Biochemist: Which surface of the target does the binder cover?

Structural biologist: A mostly helical face of a DNA-binding helix-turn-helix protein from Lachnospiraceae, where hydrophobic side chains lie among charged ones. The binder is a nanobody. All the structures and binding effects here are a model's predictions, plausible guesses rather than measurements.

Biochemist: The target's sequence is: MKKKYPVIDIKKTGQNIKHIMQMRRMTVKDVQEFLELSTPQSIYHWFDGRNLPTVDNLYALSELFRVPVDALIIGNREFEYGYLEGAAYQRVIIYYQKIMQLKAG

The starting nanobody, numbered sequentially along its chain, is: EVQLVESGGGLVQAGGSLRLSCAASGFTSSNALMTWYRQAPGKEREWVAAIFASGSANYADSVKGRFTISRDNSKNTVYLQMNSLKPEDTAVYYCNVLRKRRGPGVYNYWGQGTQVTVSS

Computed backbone of the complex, before any changes:
Amino acid sequence: MKKKYPVIDIKKTGQNIKHIMQMRRMTVKDVQEFLELSTPQSIYHWFDGRNLPTVDNLYALSELFRVPVDALIIGNREFEYGYLEGAAYQRVIIYYQKIMQLKAG
Amino acid sequence: EVQLVESGGGLVQAGGSLRLSCAASGFTSSNALMTWYRQAPGKEREWVAAIFASGSANYADSVKGRFTISRDNSKNTVYLQMNSLKPEDTAVYYCNVLRKRRGPGVYNYWGQGTQVTVSS
């Protein structure tokens, strides 16, 4: 079987970031200031699917949201569909947060 | 050297109040996310409250309405005012600071913790 070429879904990635911000009650201004962005436009462009965050910004967002970078990026791999709402997704988030707690100690 | 020093813990009766402080040294806290966590014996560390540089604050449901987080950027200090304390609030309280690096990643600093004990 041919292996499907991996592609990032820019729109779904931006909507995933937006969803996480809504659930965590973080504003665009909060994230803009944390990431030290001069304007909020980059964040709105992520939401609209115009741009992806930079790798540096994804890494910082991973720390801010306390989720692995892979939980931010949505792609075309079959195991990623439904990722935002699935029980497996929640278990991945819980594991990551437990790992982060160990790093604190 | 970066340090976070928590203070203000102690023994208090149920219904009482305490104010925790977290003083940061060795960096400016502008644009930092400052967070309080707590850990009771035998339990996992639990997120309590966080405050952004803008003053935007969020709280865990278990403390909402009783605890208030605030910050004084001139003193590089964050506070947690804890009112209407309950025995289940008994824990070591930890201060955490996240700040964006100029390069990849973030700075992630933890304090040593301060004990809060609420007796019935």

With that as the reference, what do N96G, L98Y and P104F do in CDR3? Binder N96 has no steady contact, L98 rests on target F34, and P104 on target D56.

Structural biologist: Computed binding goes down, and the variant has no reliable placement. The two aromatic rings may be too bulky, or glycine may loosen the loop's base, but these effects can't be separated.

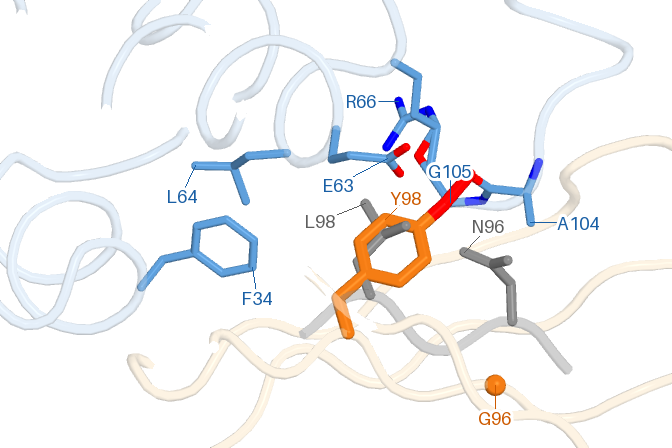
L98Y and N96G near target F34, E63 and L64, with old side chains gray, new ones orange and target residues blue. Each close-up shows one of several predicted models, with close polar atoms joined by dashes; the text counts only contacts that most of the models share.

Biochemist: What about L33Y in CDR1? The leucine touches only target F34.

Structural biologist: Predicted affinity is higher, and this becomes the reference. Tyrosine keeps F34 and also reaches target M26 and L64, so its ring probably covers more of the hydrophobic patch.

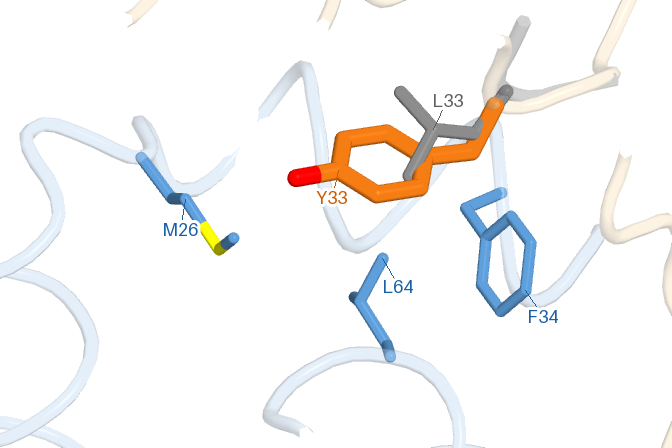
L33Y with target M26, F34 and L64.

Biochemist: Binder S54, in CDR2, hydrogen-bonds to target D30. How does S54D fare?

Structural biologist: It is predicted to impair binding severely, leaving no trustworthy pose. The likely cause is that a hydroxyl able to donate a hydrogen bond to D30 gives way to a carboxylate that repels it.

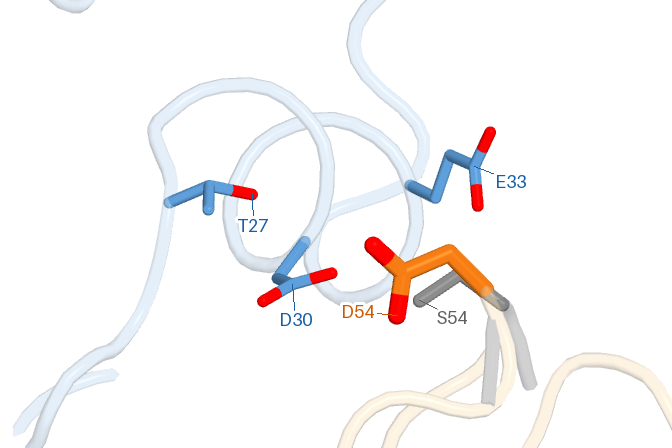
S54D laid onto the reference pose, near target T27, D30 and E33.

Biochemist: And K100R? That CDR3 lysine lies against target L35, E36 and A60.

Structural biologist: The predicted effect is about neutral, so lysine stays. Arginine retains those contacts and hydrogen-bonds to target N57 and the L35 backbone, while binder P104 loses target D56. The gains and the loss may cancel.

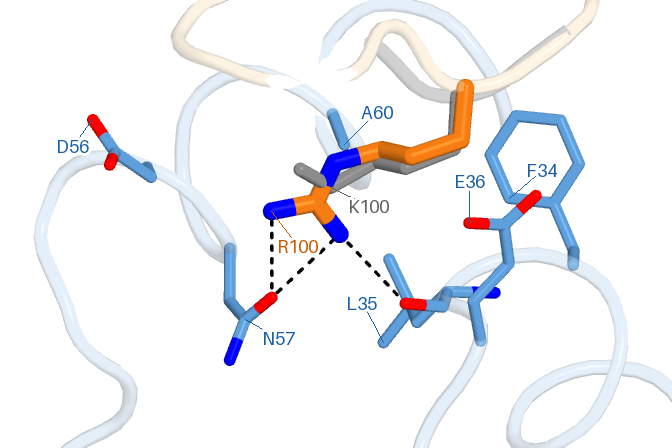
K100R with target L35, E36, N57 and A60.

Biochemist: Take F52L, K100Y and P104V together. In CDR2, F52 covers target M26, D30 and L64; K100 meets target L35, E36 and A60, and P104 meets target D56.

Structural biologist: Computed binding goes down sharply, and no convincing complex forms. Shrinking F52 could uncover the hydrophobic patch, and tyrosine removes a positive charge near acidic residues, but no one mutation can be blamed.

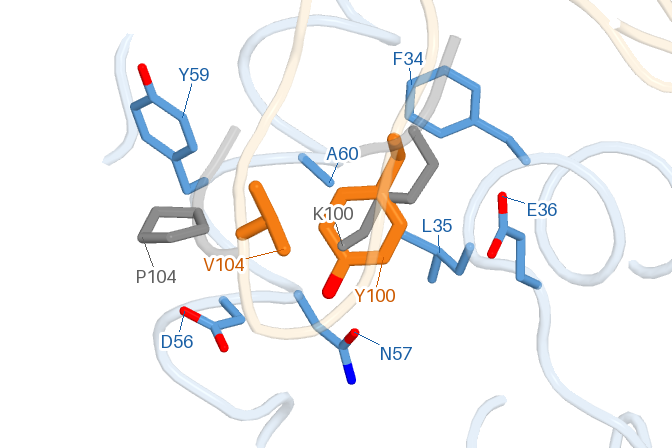
K100Y and P104V near target L35, E36, D56 and A60.

Biochemist: How about Y33W, G103Y and N108H? Y33 sits on target M26, F34 and L64. In CDR3, G103 grazes target D56 and N108 hydrogen-bonds to target E63.

Structural biologist: Predicted affinity is much lower, and the docking is uncertain. All three side chains grow, so crowding is plausible, though there are no dependable contacts to show it.

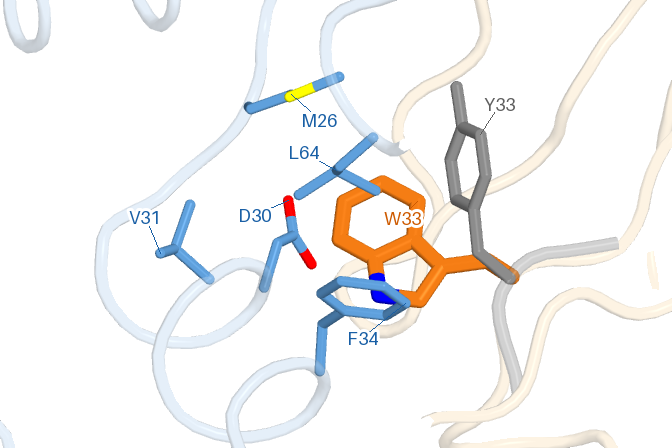
Y33W near target M26, F34 and L64.

Biochemist: What happens with N58E, P104G and N108R? N58, in CDR2, now hydrogen-bonds to the backbone of target R24, P104 leans on target D56, and N108 bonds to target E63.

Structural biologist: The combination is predicted to improve binding and becomes the reference. E58 forms a salt bridge with R24, R108 forms one with E63, and G104 only brushes D56. Binder K100 gains a salt bridge to D56, and Y33 trades target M26 for a hydrogen bond to R24. Framework E44 and R45 lose contacts with target K98 and Q101. Better charge matching is the likely explanation, although this variant alone can't divide the credit.

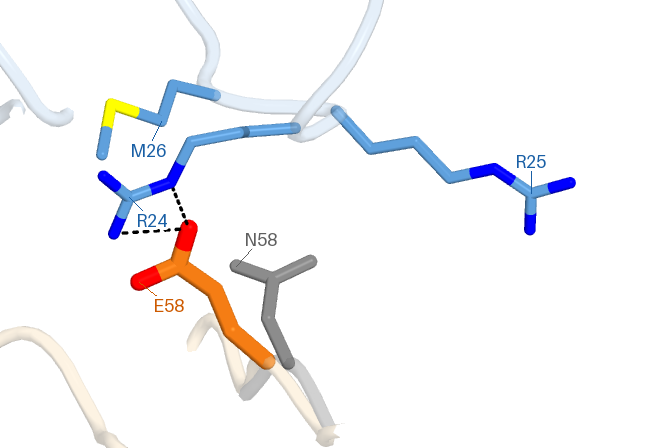
N58E with target R24, R25 and M26.

Biochemist: Suppose the mutations are S56K, K100Y and V106A. In CDR2, S56 hydrogen-bonds to target D30. K100 contacts target L35, D56, N57 and A60, and V106, in CDR3, touches target A60 and E63.

Structural biologist: The predicted effect is strongly negative, with no settled pose. Tyrosine can't keep the salt bridge to D56, alanine offers less surface, and lysine may be too long to replace serine beside D30. Any of these could contribute.

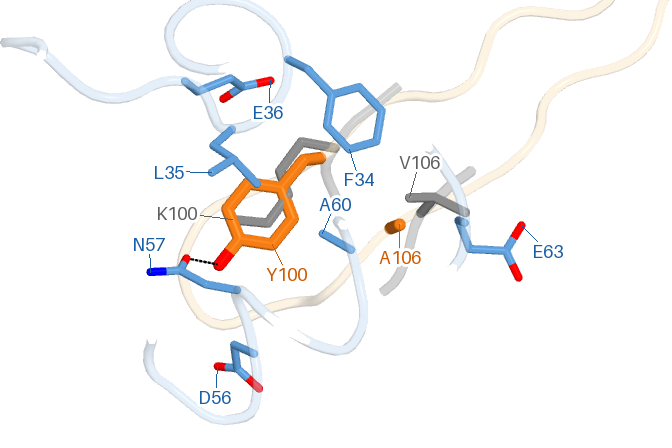
K100Y and V106A near target L35, D56, A60 and E63.

Biochemist: What does E58N do on its own? The glutamate is paired with target R24.

Structural biologist: Computed binding goes down. Asparagine returns to the R24 backbone, and binder Y33 loses its hydrogen bond to R24. This isolates position 58 and suggests that glutamate helps both by pairing with the arginine and by holding it within reach of Y33.

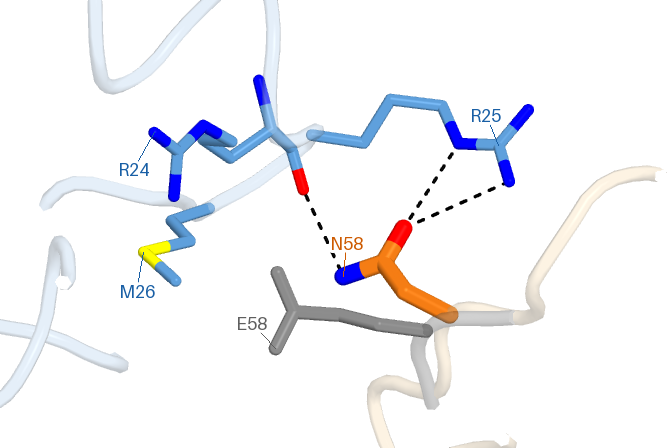
E58N with target R24, R25 and M26.

Biochemist: And E58S, starting from the same salt bridge to target R24?

Structural biologist: Predicted affinity is lower here too. Serine scarcely reaches R24, and the bond from binder Y33 again disappears. Neither neutral, shorter side chain seems able to stand in for glutamate.

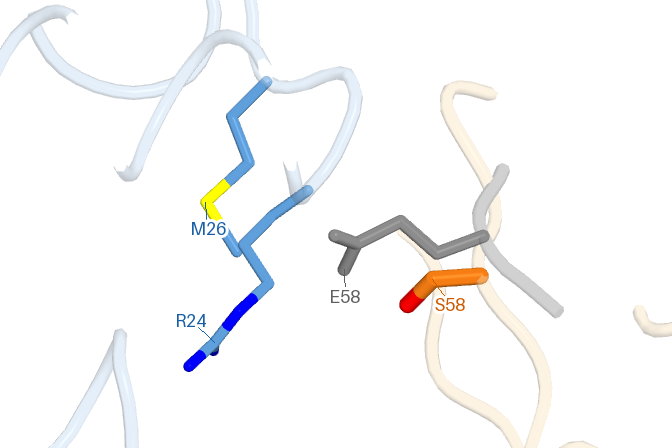
E58S with target R24 and M26.

Biochemist: Consider F52L, S56T and L98Y. F52 covers target M26, D30 and L64, S56 bonds to target D30, and L98 lies on target F34 and E63.

Structural biologist: They are predicted to impair binding greatly, and the nanobody shifts. L52 misses L64, T56 only skims D30 and its neighbours, and Y98 adds a hydrogen bond to E63. Binder N31 and A53 gain contacts around target D30 and E33, but the Y33 bond to target R24 goes, as do K100's contacts with target D56 and A60. Reshaping the hydrophobic centre may pull the surrounding polar pairs apart.

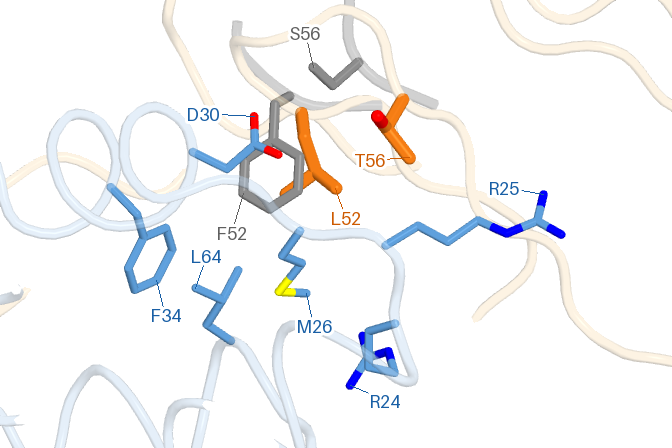
F52L and S56T with target M26, D30 and L64.

Biochemist: What of Y33T, L98I and R99G? Y33 bonds to target R24 and covers F34 and L64, L98 touches target F34 and E63, and R99, in CDR3, has only a glancing contact with F34.

Structural biologist: Computed binding goes down steeply, and the model can't place the variant with confidence. Threonine is probably too short to do the tyrosine's work, though the two CDR3 mutations may also matter.

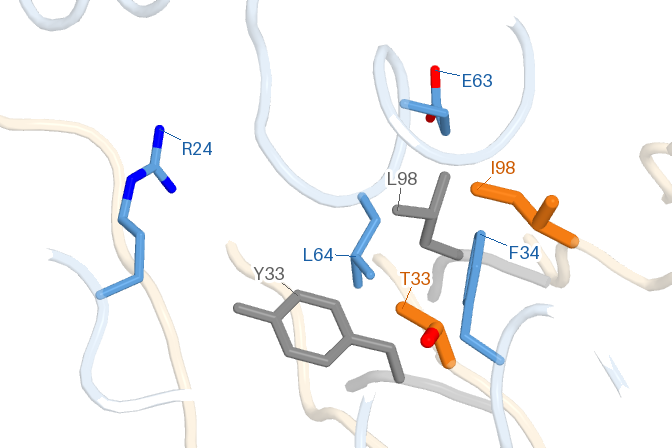
Y33T and L98I near target R24, F34, E63 and L64.

Biochemist: And L98I with K100R and G104P? L98 rests on target F34 and E63; K100 pairs with target D56 and contacts L35, N57 and A60; G104 just grazes D56.

Structural biologist: Predicted affinity is far lower. I98 and P104 keep their predecessors' contacts. R100 adds target E36 and a bond to the L35 backbone but lacks the D56 salt bridge, and binder S56 loses its bond to target D30. Those differences hardly explain so large a drop; proline and the β-branched isoleucine may strain the loop.

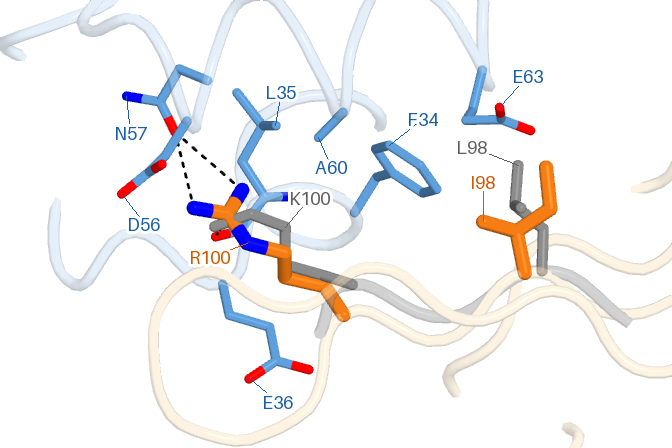
K100R and L98I with target F34, L35, D56 and E63.

Biochemist: How does V106Y behave? The valine sits against target A60 and E63.

Structural biologist: The predicted effect is large and negative. The pose moves, with tyrosine lying on target L35, D56 and A60 and bonding to the L35 backbone. Binder R99 and K100 gain bonds to target E36, but K100 leaves L35, Y33 loses target R24, and S56 loses target D30. The ring seems too big for the valine's place, so it gains contacts at the expense of others.

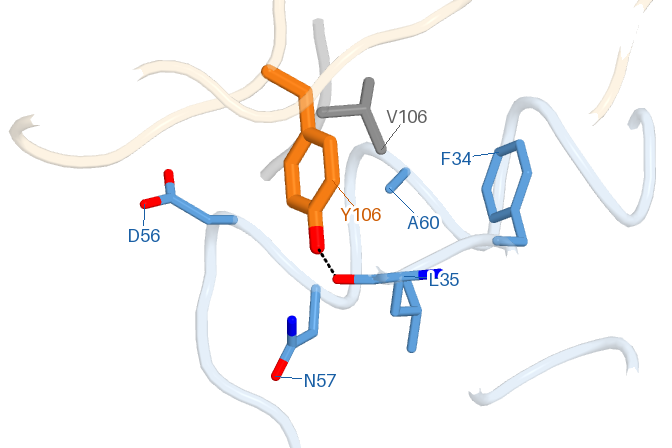
V106Y with target L35, D56 and A60, the old binder laid onto the new pose.

Biochemist: What about S29L, S56T and G103H? S29, in CDR1, and G103 have no steady target contact, while S56 hydrogen-bonds to target D30.

Structural biologist: Computed binding goes up, making this the reference. T56 keeps the hydrogen bond and also nestles against D30, H103 lightly touches target D56, and L29 makes no steady contact. Threonine's extra methyl may help, but it isn't tested alone, and it also appears in the variant with F52L and L98Y, which loses ground.

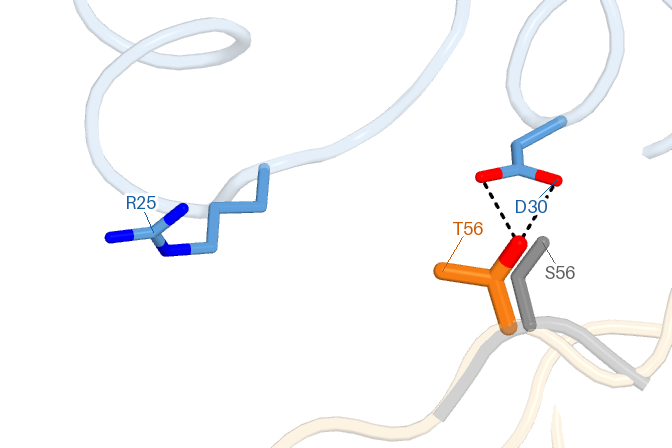
S56T with target R25 and D30.

Biochemist: What does K100R do in this background, where the lysine pairs with target D56 and lies along L35, E36 and A60?

Structural biologist: Predicted affinity is essentially unchanged, and lysine is retained. Arginine keeps the packing and exchanges the salt bridge for hydrogen bonds to target N57 and the L35 backbone, while binder R108 gains one to the backbone of target E63. Either long, positive side chain appears to suit the site.

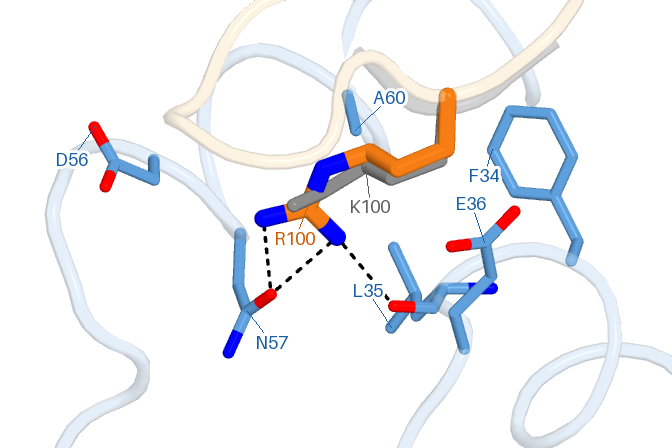
K100R with target L35, E36, D56, N57 and A60.

Biochemist: And N31G, S54D and T56V? N31, in CDR1, brushes target E33, F34 and E36, and both S54 and T56 hydrogen-bond to target D30.

Structural biologist: This variant is predicted to impair binding heavily, and its position on the target is unresolved. Both hydroxyls serving D30 are gone, and a negative charge arrives beside it. Given its effect alone, S54D could account for the drop, so little can be said of the other two.

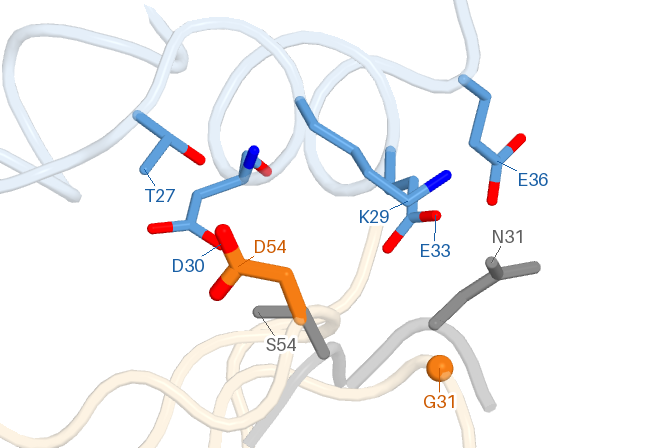
S54D and N31G laid onto the reference pose, near target D30, E33 and E36.

Biochemist: Which design comes out best overall?

Structural biologist: The one carrying S29L, L33Y, S56T, N58E, G103H, P104G and N108R. Its predicted affinity is much higher than the starting nanobody's, though the modelled interface is only moderately confident.

Its sequence is: EVQLVESGGGLVQAGGSLRLSCAASGFTLSNAYMTWYRQAPGKEREWVAAIFASGTAEYADSVKGRFTISRDNSKNTVYLQMNSLKPEDTAVYYCNVLRKRRHGGVYRYWGQGTQVTVSS

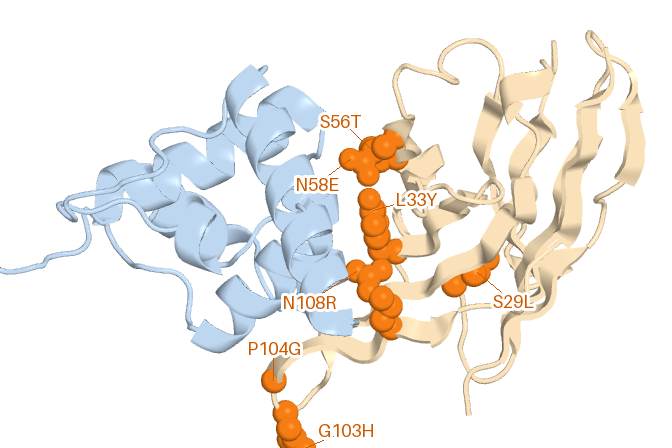
The whole final complex, with the target pale blue, the binder pale orange and side chains that differ from the start as orange spheres.

Biochemist: So what does this target want from a binder?

Structural biologist: The predictions favor a covered hydrophobic centre with matched polar partners around it. Binder Y33, F52, L98 and V106 cover target M26, F34, A60 and L64, with aromatic rings at 33 and 52 and aliphatic side chains at 98 and 106. At the rim, binder E58 and the Y33 hydroxyl hold target R24, and the small hydroxyl residues S54 and T56 serve target D30. Binder position 100 suits lysine or arginine, near target E36 and D56, and R108 pairs with target E63.

The evidence from single mutations supports tyrosine at 33 and glutamate at 58, and argues against aspartate at 54, tyrosine at 106 and short neutral residues at 58. The other preferences rest on contacts and combined mutations, so they are less certain. More generally, the predictions disfavor new contacts that displace the nanobody and break its bonds to target R24 and D30.